Engineer: The target is a DUF2835 family protein from Alteromonadaceae: MKTYTFTLNMPYAECQDLYAEQIRFVIVRAHTGEKLQLPKENLKRFLLPNGLVGHFELKVNAQNKIISLQKLHIL

The starting antibody Fv is: VH: QVQLVQSGAEVKKPGASVKVSCKASGYTFTDHEMHWVRQAPGQGLEWMGWIDPESGKTNYAQKVQGRVTMTADTSTSTAYMDLRSLRSDDTAVYYCARNILLKGLDVWGQGTTVTVSS VL: DIVMTQTPLSLSVTPGQPASISCKSSQSFLRRLLELLIYWYLQKPGQPPQLLIYENSNRASGVPDRFSGSGSGTDFTLKISRVEAEDVGIYYCMQYTVTPLTFGQGTKVEIK

Predicted complex (target, then binder):
Amino acid sequence: MKTYTFTLNMPYAECQDLYAEQIRFVIVRAHTGEKLQLPKENLKRFLLPNGLVGHFELKVNAQNKIISLQKLHIL
Amino acid sequence: QVQLVQSGAEVKKPGASVKVSCKASGYTFTDHEMHWVRQAPGQGLEWMGWIDPESGKTNYAQKVQGRVTMTADTSTSTAYMDLRSLRSDDTAVYYCARNILLKGLDVWGQGTTVTVSS
Amino acid sequence: DIVMTQTPLSLSVTPGQPASISCKSSQSFLRRLLELLIYWYLQKPGQPPQLLIYENSNRASGVPDRFSGSGSGTDFTLKISRVEAEDVGIYYCMQYTVTPLTFGQGTKVEIK
């Protein structure tokens, strides 16, 4: 089990790629530096009218199957 | 051990169809897309499309749209690529390749030679 | 479609000498959620392609450290610091960021 974390703070205008049909994957950068190529649908469900904002945790198994993508609570 | 084992070589006439199989082992077949890539003799690699074995969703390259059907049988962990209305320029080695997050097309089948001659 | 253009198309290299292969894309995606990520493959004679480099610069498991990848935007490079006889074959770059997936034309590397 590998765990990655990343932070997004994107206004709505920067999220239009989530709706482009030919784009299936989007790139986020983990806090540890890796570029994570994620299915856009995994992020799209966190999109709100004011944009895509939060701290996220991605868990993958040994063959890099996405096990979970969750928005973290920040105290 | 992740392996993709493809069906044997085929010789076909123009207008016929070919169905190439790709049997996966060593991983959960439904967890990852299967891609198909072909290579004409002495030429480069040409992407043909992918299938998501879990949902059955597909995406085909425009050049083969309308002539190709990709399917997956989850009970046998086998992907299939069916190419119809064959032409001489479909002569190629056909590869299946597993897509894995971060690493792309990381494991390839051994290839299936399809020869289309009149 | 994103066109990937490789140069040179053929290399003849003295054993132990360096080699460098360029891959240029017709577009870049330097936006918050998009970036071209390049994958390098080696196809040895009579074999399927094998992954060498993923995401521009990361070596795949078992790939010797004489192989390195670099670049961003539209310009990407594969370098072999000391070419060995086992390195002969055709090298391909690939973009995977958008469909259709596209490959460069290939670079044939030979030992002279």

Analyst: Every structure and binding effect here is computed, not measured.

Engineer: Numbering each chain sequentially, what does heavy-chain tyrosine 27 to isoleucine do?

Analyst: It is predicted to leave binding about the same, so the starting design remains the reference. The tyrosine, in CDR-H1, only grazes target Gln63, and isoleucine makes no lasting contact. There seems to be little here to lose.

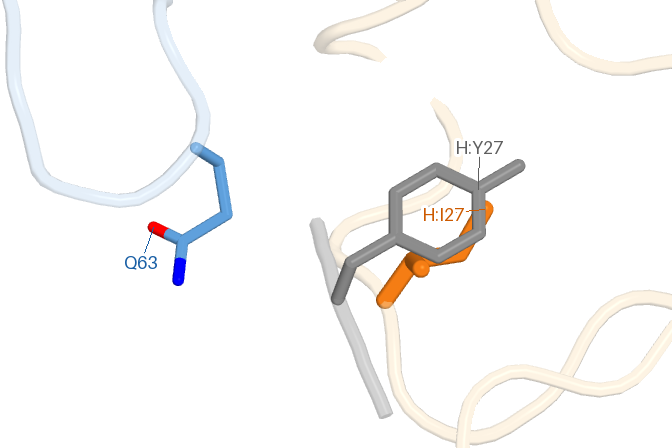
Heavy-chain tyrosine 27 to isoleucine is shown near target Gln63, with the old side chain gray, the new one orange and the target's residues blue. In every panel, a dashed line is a polar contact in that particular model; the discussion ignores those that don't recur across predictions.

Engineer: What about its neighbor, heavy-chain glycine 26 to alanine?

Analyst: The calculation has no real preference, and the reference stays. Glycine just brushes target Gln63, while alanine's added methyl group finds no steady partner on the target.

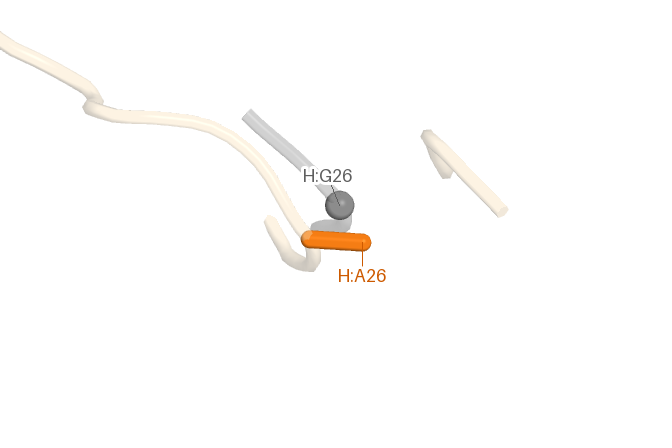
Heavy-chain glycine 26 to alanine is shown, with no target residue near enough to draw.

Engineer: And heavy-chain histidine 32 to phenylalanine?

Analyst: Predicted binding is essentially unchanged, so histidine stays. This CDR-H1 residue lightly touches target Gln63, Asn64 and Lys65, and phenylalanine rests more fully against them. A nonpolar ring may gain little from such polar neighbors.

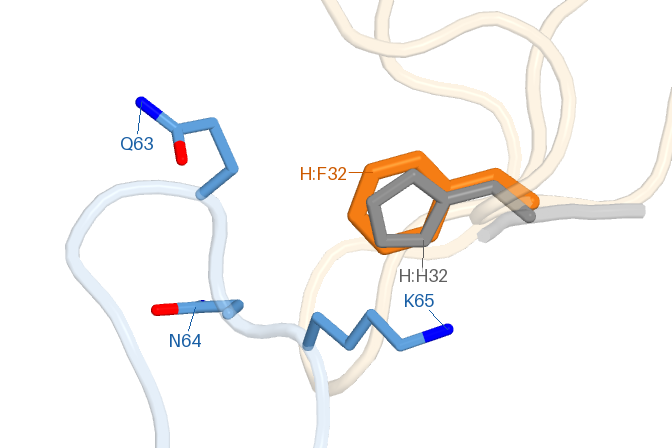
Heavy-chain histidine 32 to phenylalanine is shown with target Gln63, Asn64 and Lys65.

Engineer: In CDR-H3, how does heavy-chain isoleucine 100 to methionine fare?

Analyst: It is expected to be an equivalent binder and is not kept. Both hydrophobic side chains lie against target Gln63 and Asn64, and the more flexible methionine reaches nothing new.

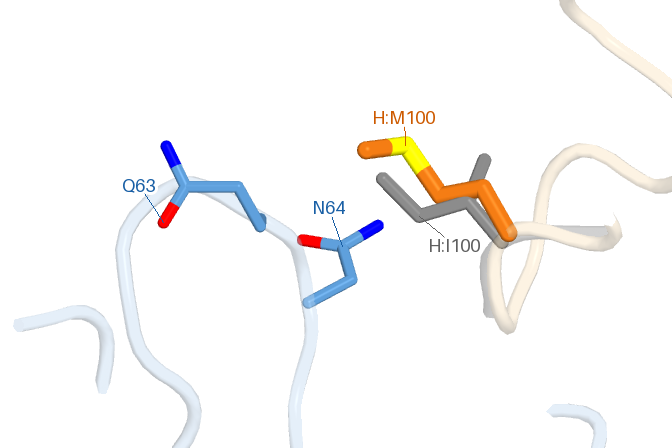
Heavy-chain isoleucine 100 to methionine appears beside target Gln63 and Asn64.

Engineer: What happens with light-chain glutamate 35 to isoleucine?

Analyst: That replacement is predicted to impair binding, so the reference holds. The glutamate, in CDR-L1, lies against target Lys35 and forms a salt bridge with it, which uncharged isoleucine cannot do. That loss is a plausible cause, but the variant's modelled pose is too uncertain to say what isoleucine touches.

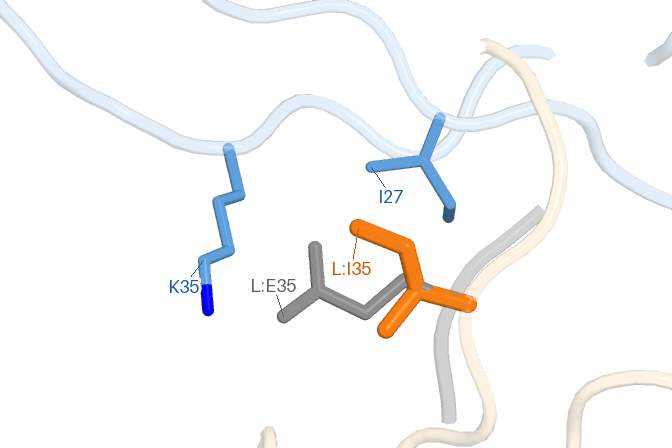
Light-chain glutamate 35 to isoleucine is shown with target Ile27 and Lys35.

Engineer: In CDR-L3, what about light-chain tyrosine 96 to aspartate?

Analyst: It is predicted to improve binding, and this variant becomes the reference. Tyrosine packs against target Phe25 and Gln37. Aspartate still touches Phe25, hydrogen-bonds to Gln37, and bonds through its backbone to target Arg24. Elsewhere, light-chain Glu35 gains a salt bridge with target Arg29. A compact hydrogen-bond acceptor may suit this partly polar patch better than a bulky ring.

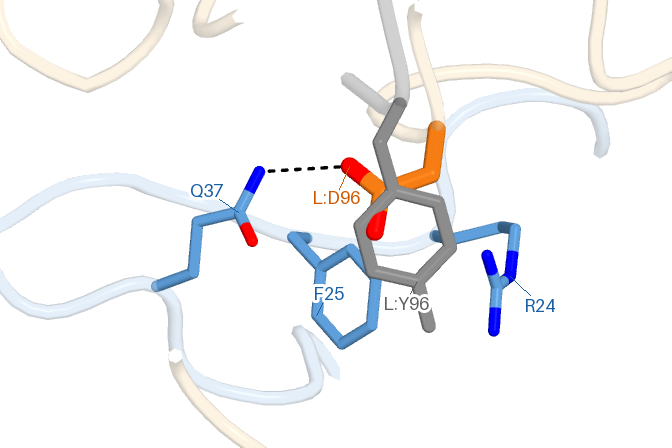
Light-chain tyrosine 96 to aspartate appears with target Arg24, Phe25 and Gln37.

Engineer: On that reference, what does light-chain glutamate 35 to lysine do?

Analyst: The variant is expected to be a weaker binder and is set aside. Glutamate pairs with target Arg29 and Lys35, whereas lysine loses both salt bridges and only skims target Ile27. Its positive charge is probably unwelcome beside those basic residues.

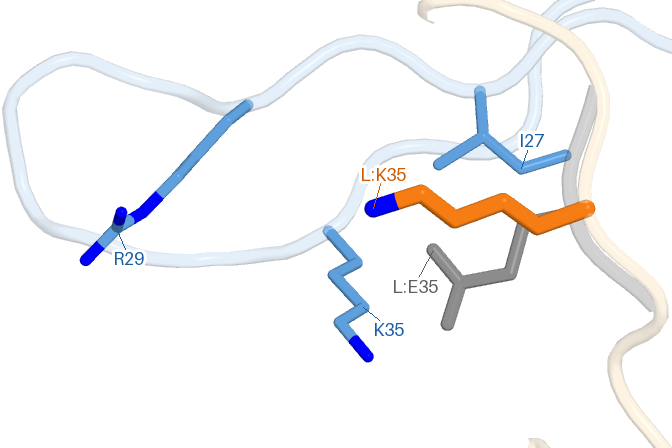
Light-chain glutamate 35 to lysine is shown with target Ile27, Arg29 and Lys35.

Engineer: And light-chain threonine 99 to serine?

Analyst: This trial comes out about even in the calculation, and threonine stays. Either residue in this CDR-L3 position rests against target Arg24 and makes a backbone-to-backbone hydrogen bond with target Gln22. Threonine's methyl group looks dispensable, although light-chain Val98 loses its contact with target Ile23.

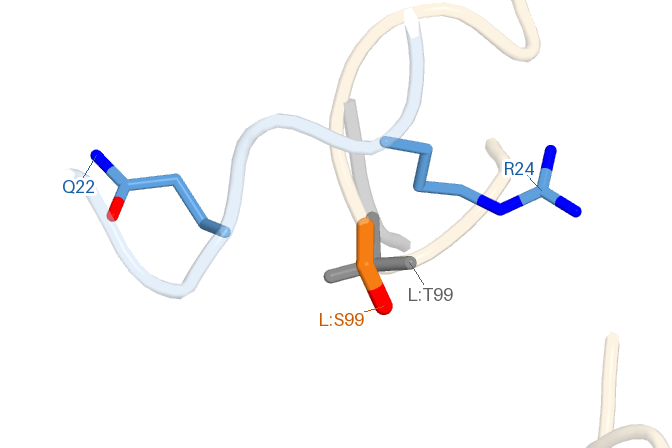
Light-chain threonine 99 to serine appears beside target Gln22 and Arg24.

Engineer: How does light-chain aspartate 96 to serine compare?

Analyst: It is predicted to destabilize the complex, so aspartate is retained. Serine makes only glancing contact with target Phe25 and Gln37, without the hydrogen bonds to Gln37 and Arg24. Heavy-chain Leu101 also loses contact with target Pro39. This suggests that aspartate offers more than simply being smaller than tyrosine.

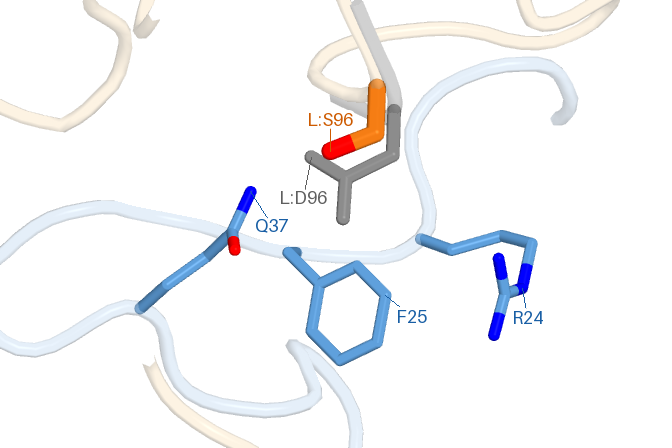
Light-chain aspartate 96 to serine is shown with target Arg24, Phe25 and Gln37.

Engineer: What about light-chain leucine 101 to aspartate?

Analyst: No clear change in binding is predicted, and the reference stands. This CDR-L3 leucine leans on target Arg24, while aspartate makes no persistent contact despite its complementary charge. Heavy-chain Leu101 also loses target Phe25, and light-chain Val98 loses target Ile23. The contacts do not explain why these losses are tolerated.

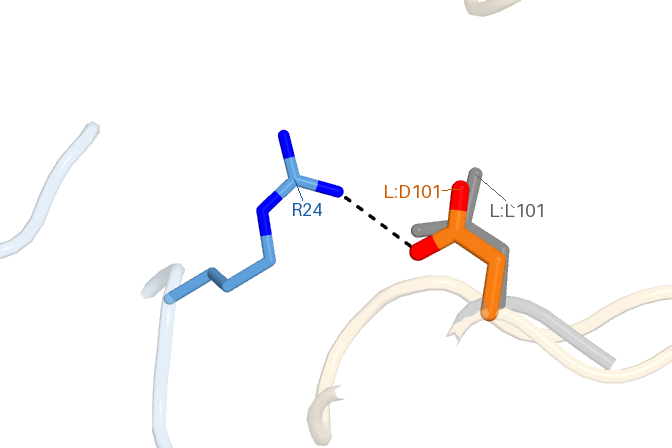
Light-chain leucine 101 to aspartate appears near target Arg24.

Engineer: What comes of light-chain threonine 97 to arginine?

Analyst: The calculation disfavors it, so it is dropped. Arginine keeps this CDR-L3 position's backbone-to-backbone hydrogen bond with target Arg24, adds a bond to the backbone of target Phe25, and packs against target Val26 and Ile27. However, light-chain Arg32 loses its salt bridge with target Glu14. Fitting a long, charged side chain against a hydrophobic stretch of strand may cost more than the new contacts return.

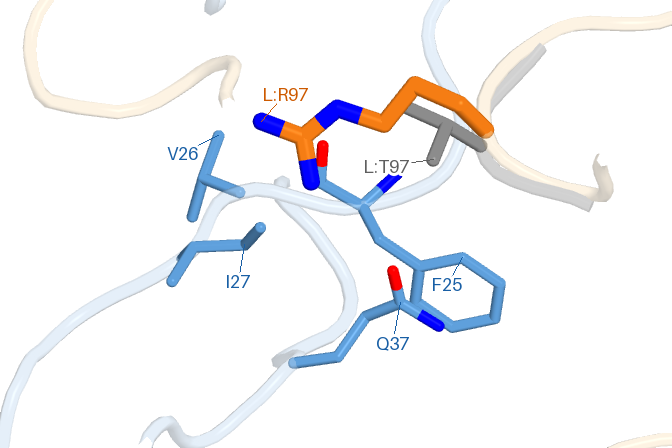
Light-chain threonine 97 to arginine is shown with target Phe25, Val26, Ile27 and Gln37.

Engineer: And heavy-chain leucine 102 to glycine?

Analyst: This is expected to be a much stronger binder, and it becomes the reference. The CDR-H3 leucine packs against target Leu36 and Gln37, whereas glycine hydrogen-bonds to Gln37 through its backbone. Neighboring heavy-chain Leu101 gains contact with Gln37 too, though light-chain Glu35 loses its bridge to target Arg29. Removing the side chain probably lets the loop settle against the target strand, perhaps helped by glycine's wider range of backbone angles.

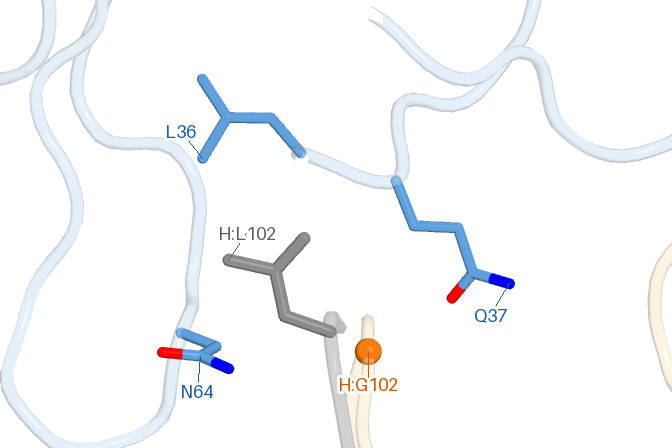
Heavy-chain leucine 102 to glycine appears with target Leu36, Gln37 and Asn64.

Engineer: Beside it, what does heavy-chain leucine 101 to tyrosine do?

Analyst: It is predicted to diminish binding, so leucine stays. Leucine nestles among target Phe25, Gln37, Pro39 and Ile66, with its backbone bonded to target Asn64. Tyrosine preserves that bond but loses Gln37 and Ile66. The long, flat ring apparently fits this largely hydrophobic site less well than a branched aliphatic chain.

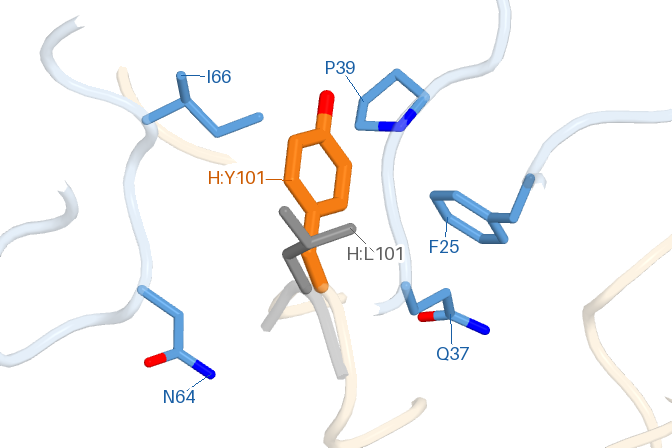
Heavy-chain leucine 101 to tyrosine is shown among target Phe25, Gln37, Pro39, Asn64 and Ile66.

Engineer: How about light-chain glutamate 35 to serine?

Analyst: This replacement is disfavored by the calculation and is not carried forward. Serine gives up the packing and salt bridge with target Lys35 and scarcely reaches target Ile27. With hydrophobic, positive and small polar replacements all falling behind, glutamate's negative charge and reach are likely what matter.

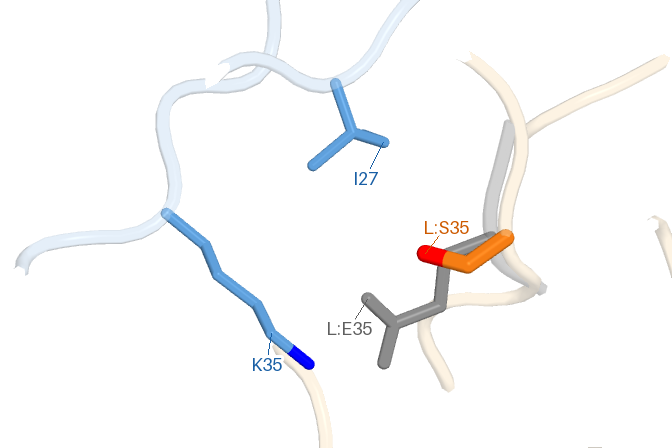
Light-chain glutamate 35 to serine appears beside target Ile27 and Lys35.

Engineer: In the same loop, what about light-chain arginine 32 to proline?

Analyst: The complex is predicted to be about as stable, and arginine stays. Proline keeps the contact with target Met10 but lacks the salt bridge to target Glu14, and light-chain Leu33 loses target Leu18. Heavy-chain Arg98 gains a hydrogen bond to target Gln63, which may compensate. The Glu14 bridge thus seems nonessential, so its loss alone may not explain the result for arginine at light-chain position 97.

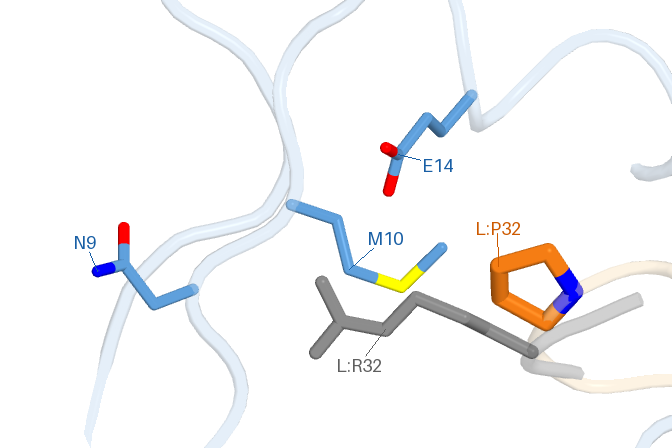
Light-chain arginine 32 to proline is shown with target Asn9, Met10 and Glu14.

Engineer: What does light-chain threonine 97 to leucine do?

Analyst: It is predicted to boost binding and becomes the reference. Leucine retains threonine's backbone-to-backbone bond with target Arg24 and adds packing against target Phe25, although light-chain Asp96 loses its hydrogen bond to target Gln37. A moderately sized nonpolar side chain plausibly suits the aromatic ring, without the charge and length that arginine brings.

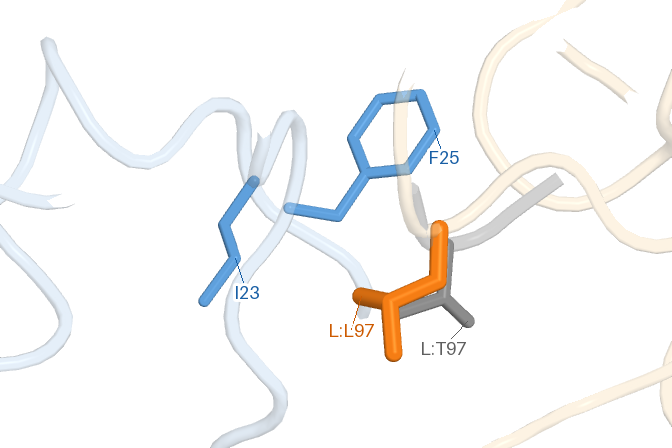
Light-chain threonine 97 to leucine appears with target Ile23 and Phe25.

Engineer: Which design is best overall?

Analyst: The one combining light-chain tyrosine 96 to aspartate, heavy-chain leucine 102 to glycine and light-chain threonine 97 to leucine. It is expected to be a far stronger binder than the start, and its interface is modelled with confidence. Its sequence is: VH: QVQLVQSGAEVKKPGASVKVSCKASGYTFTDHEMHWVRQAPGQGLEWMGWIDPESGKTNYAQKVQGRVTMTADTSTSTAYMDLRSLRSDDTAVYYCARNILGKGLDVWGQGTTVTVSS VL: DIVMTQTPLSLSVTPGQPASISCKSSQSFLRRLLELLIYWYLQKPGQPPQLLIYENSNRASGVPDRFSGSGSGTDFTLKISRVEAEDVGIYYCMQDLVTPLTFGQGTKVEIK

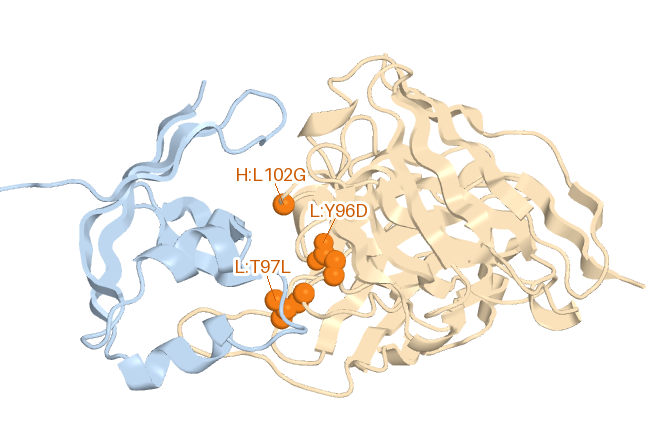
The whole final complex is shown with the target pale blue, the binder pale orange and the side chains that differ from the start as orange spheres.

Engineer: So what does this target want from a binder?

Analyst: In heavy-chain CDR-H3, the predictions favor leucine at 101, against target Phe25, Gln37, Pro39 and Ile66, followed by glycine at 102, whose backbone bonds to Gln37. In the light chain, they favor glutamate at 35 facing target Lys35, aspartate at 96 beside target Arg24, and a nonpolar leucine at 97 on target Phe25.

Backbone hydrogen bonds also join light-chain Leu33, Leu97 and Thr99 to target Ile27, Arg24 and Gln22, respectively. Salt bridges link heavy-chain Glu33 and Glu54 to target Arg24 and Lys65, and light-chain Arg31 to target Asp17, though no trial tests their worth.

The replacements tried near target Gln63 offer no predicted gain. The predictions argue against tyrosine at heavy-chain 101, leucine's bulk at heavy-chain 102, tyrosine or serine at light-chain 96, arginine at light-chain 97, and giving up the negative charge at light-chain 35.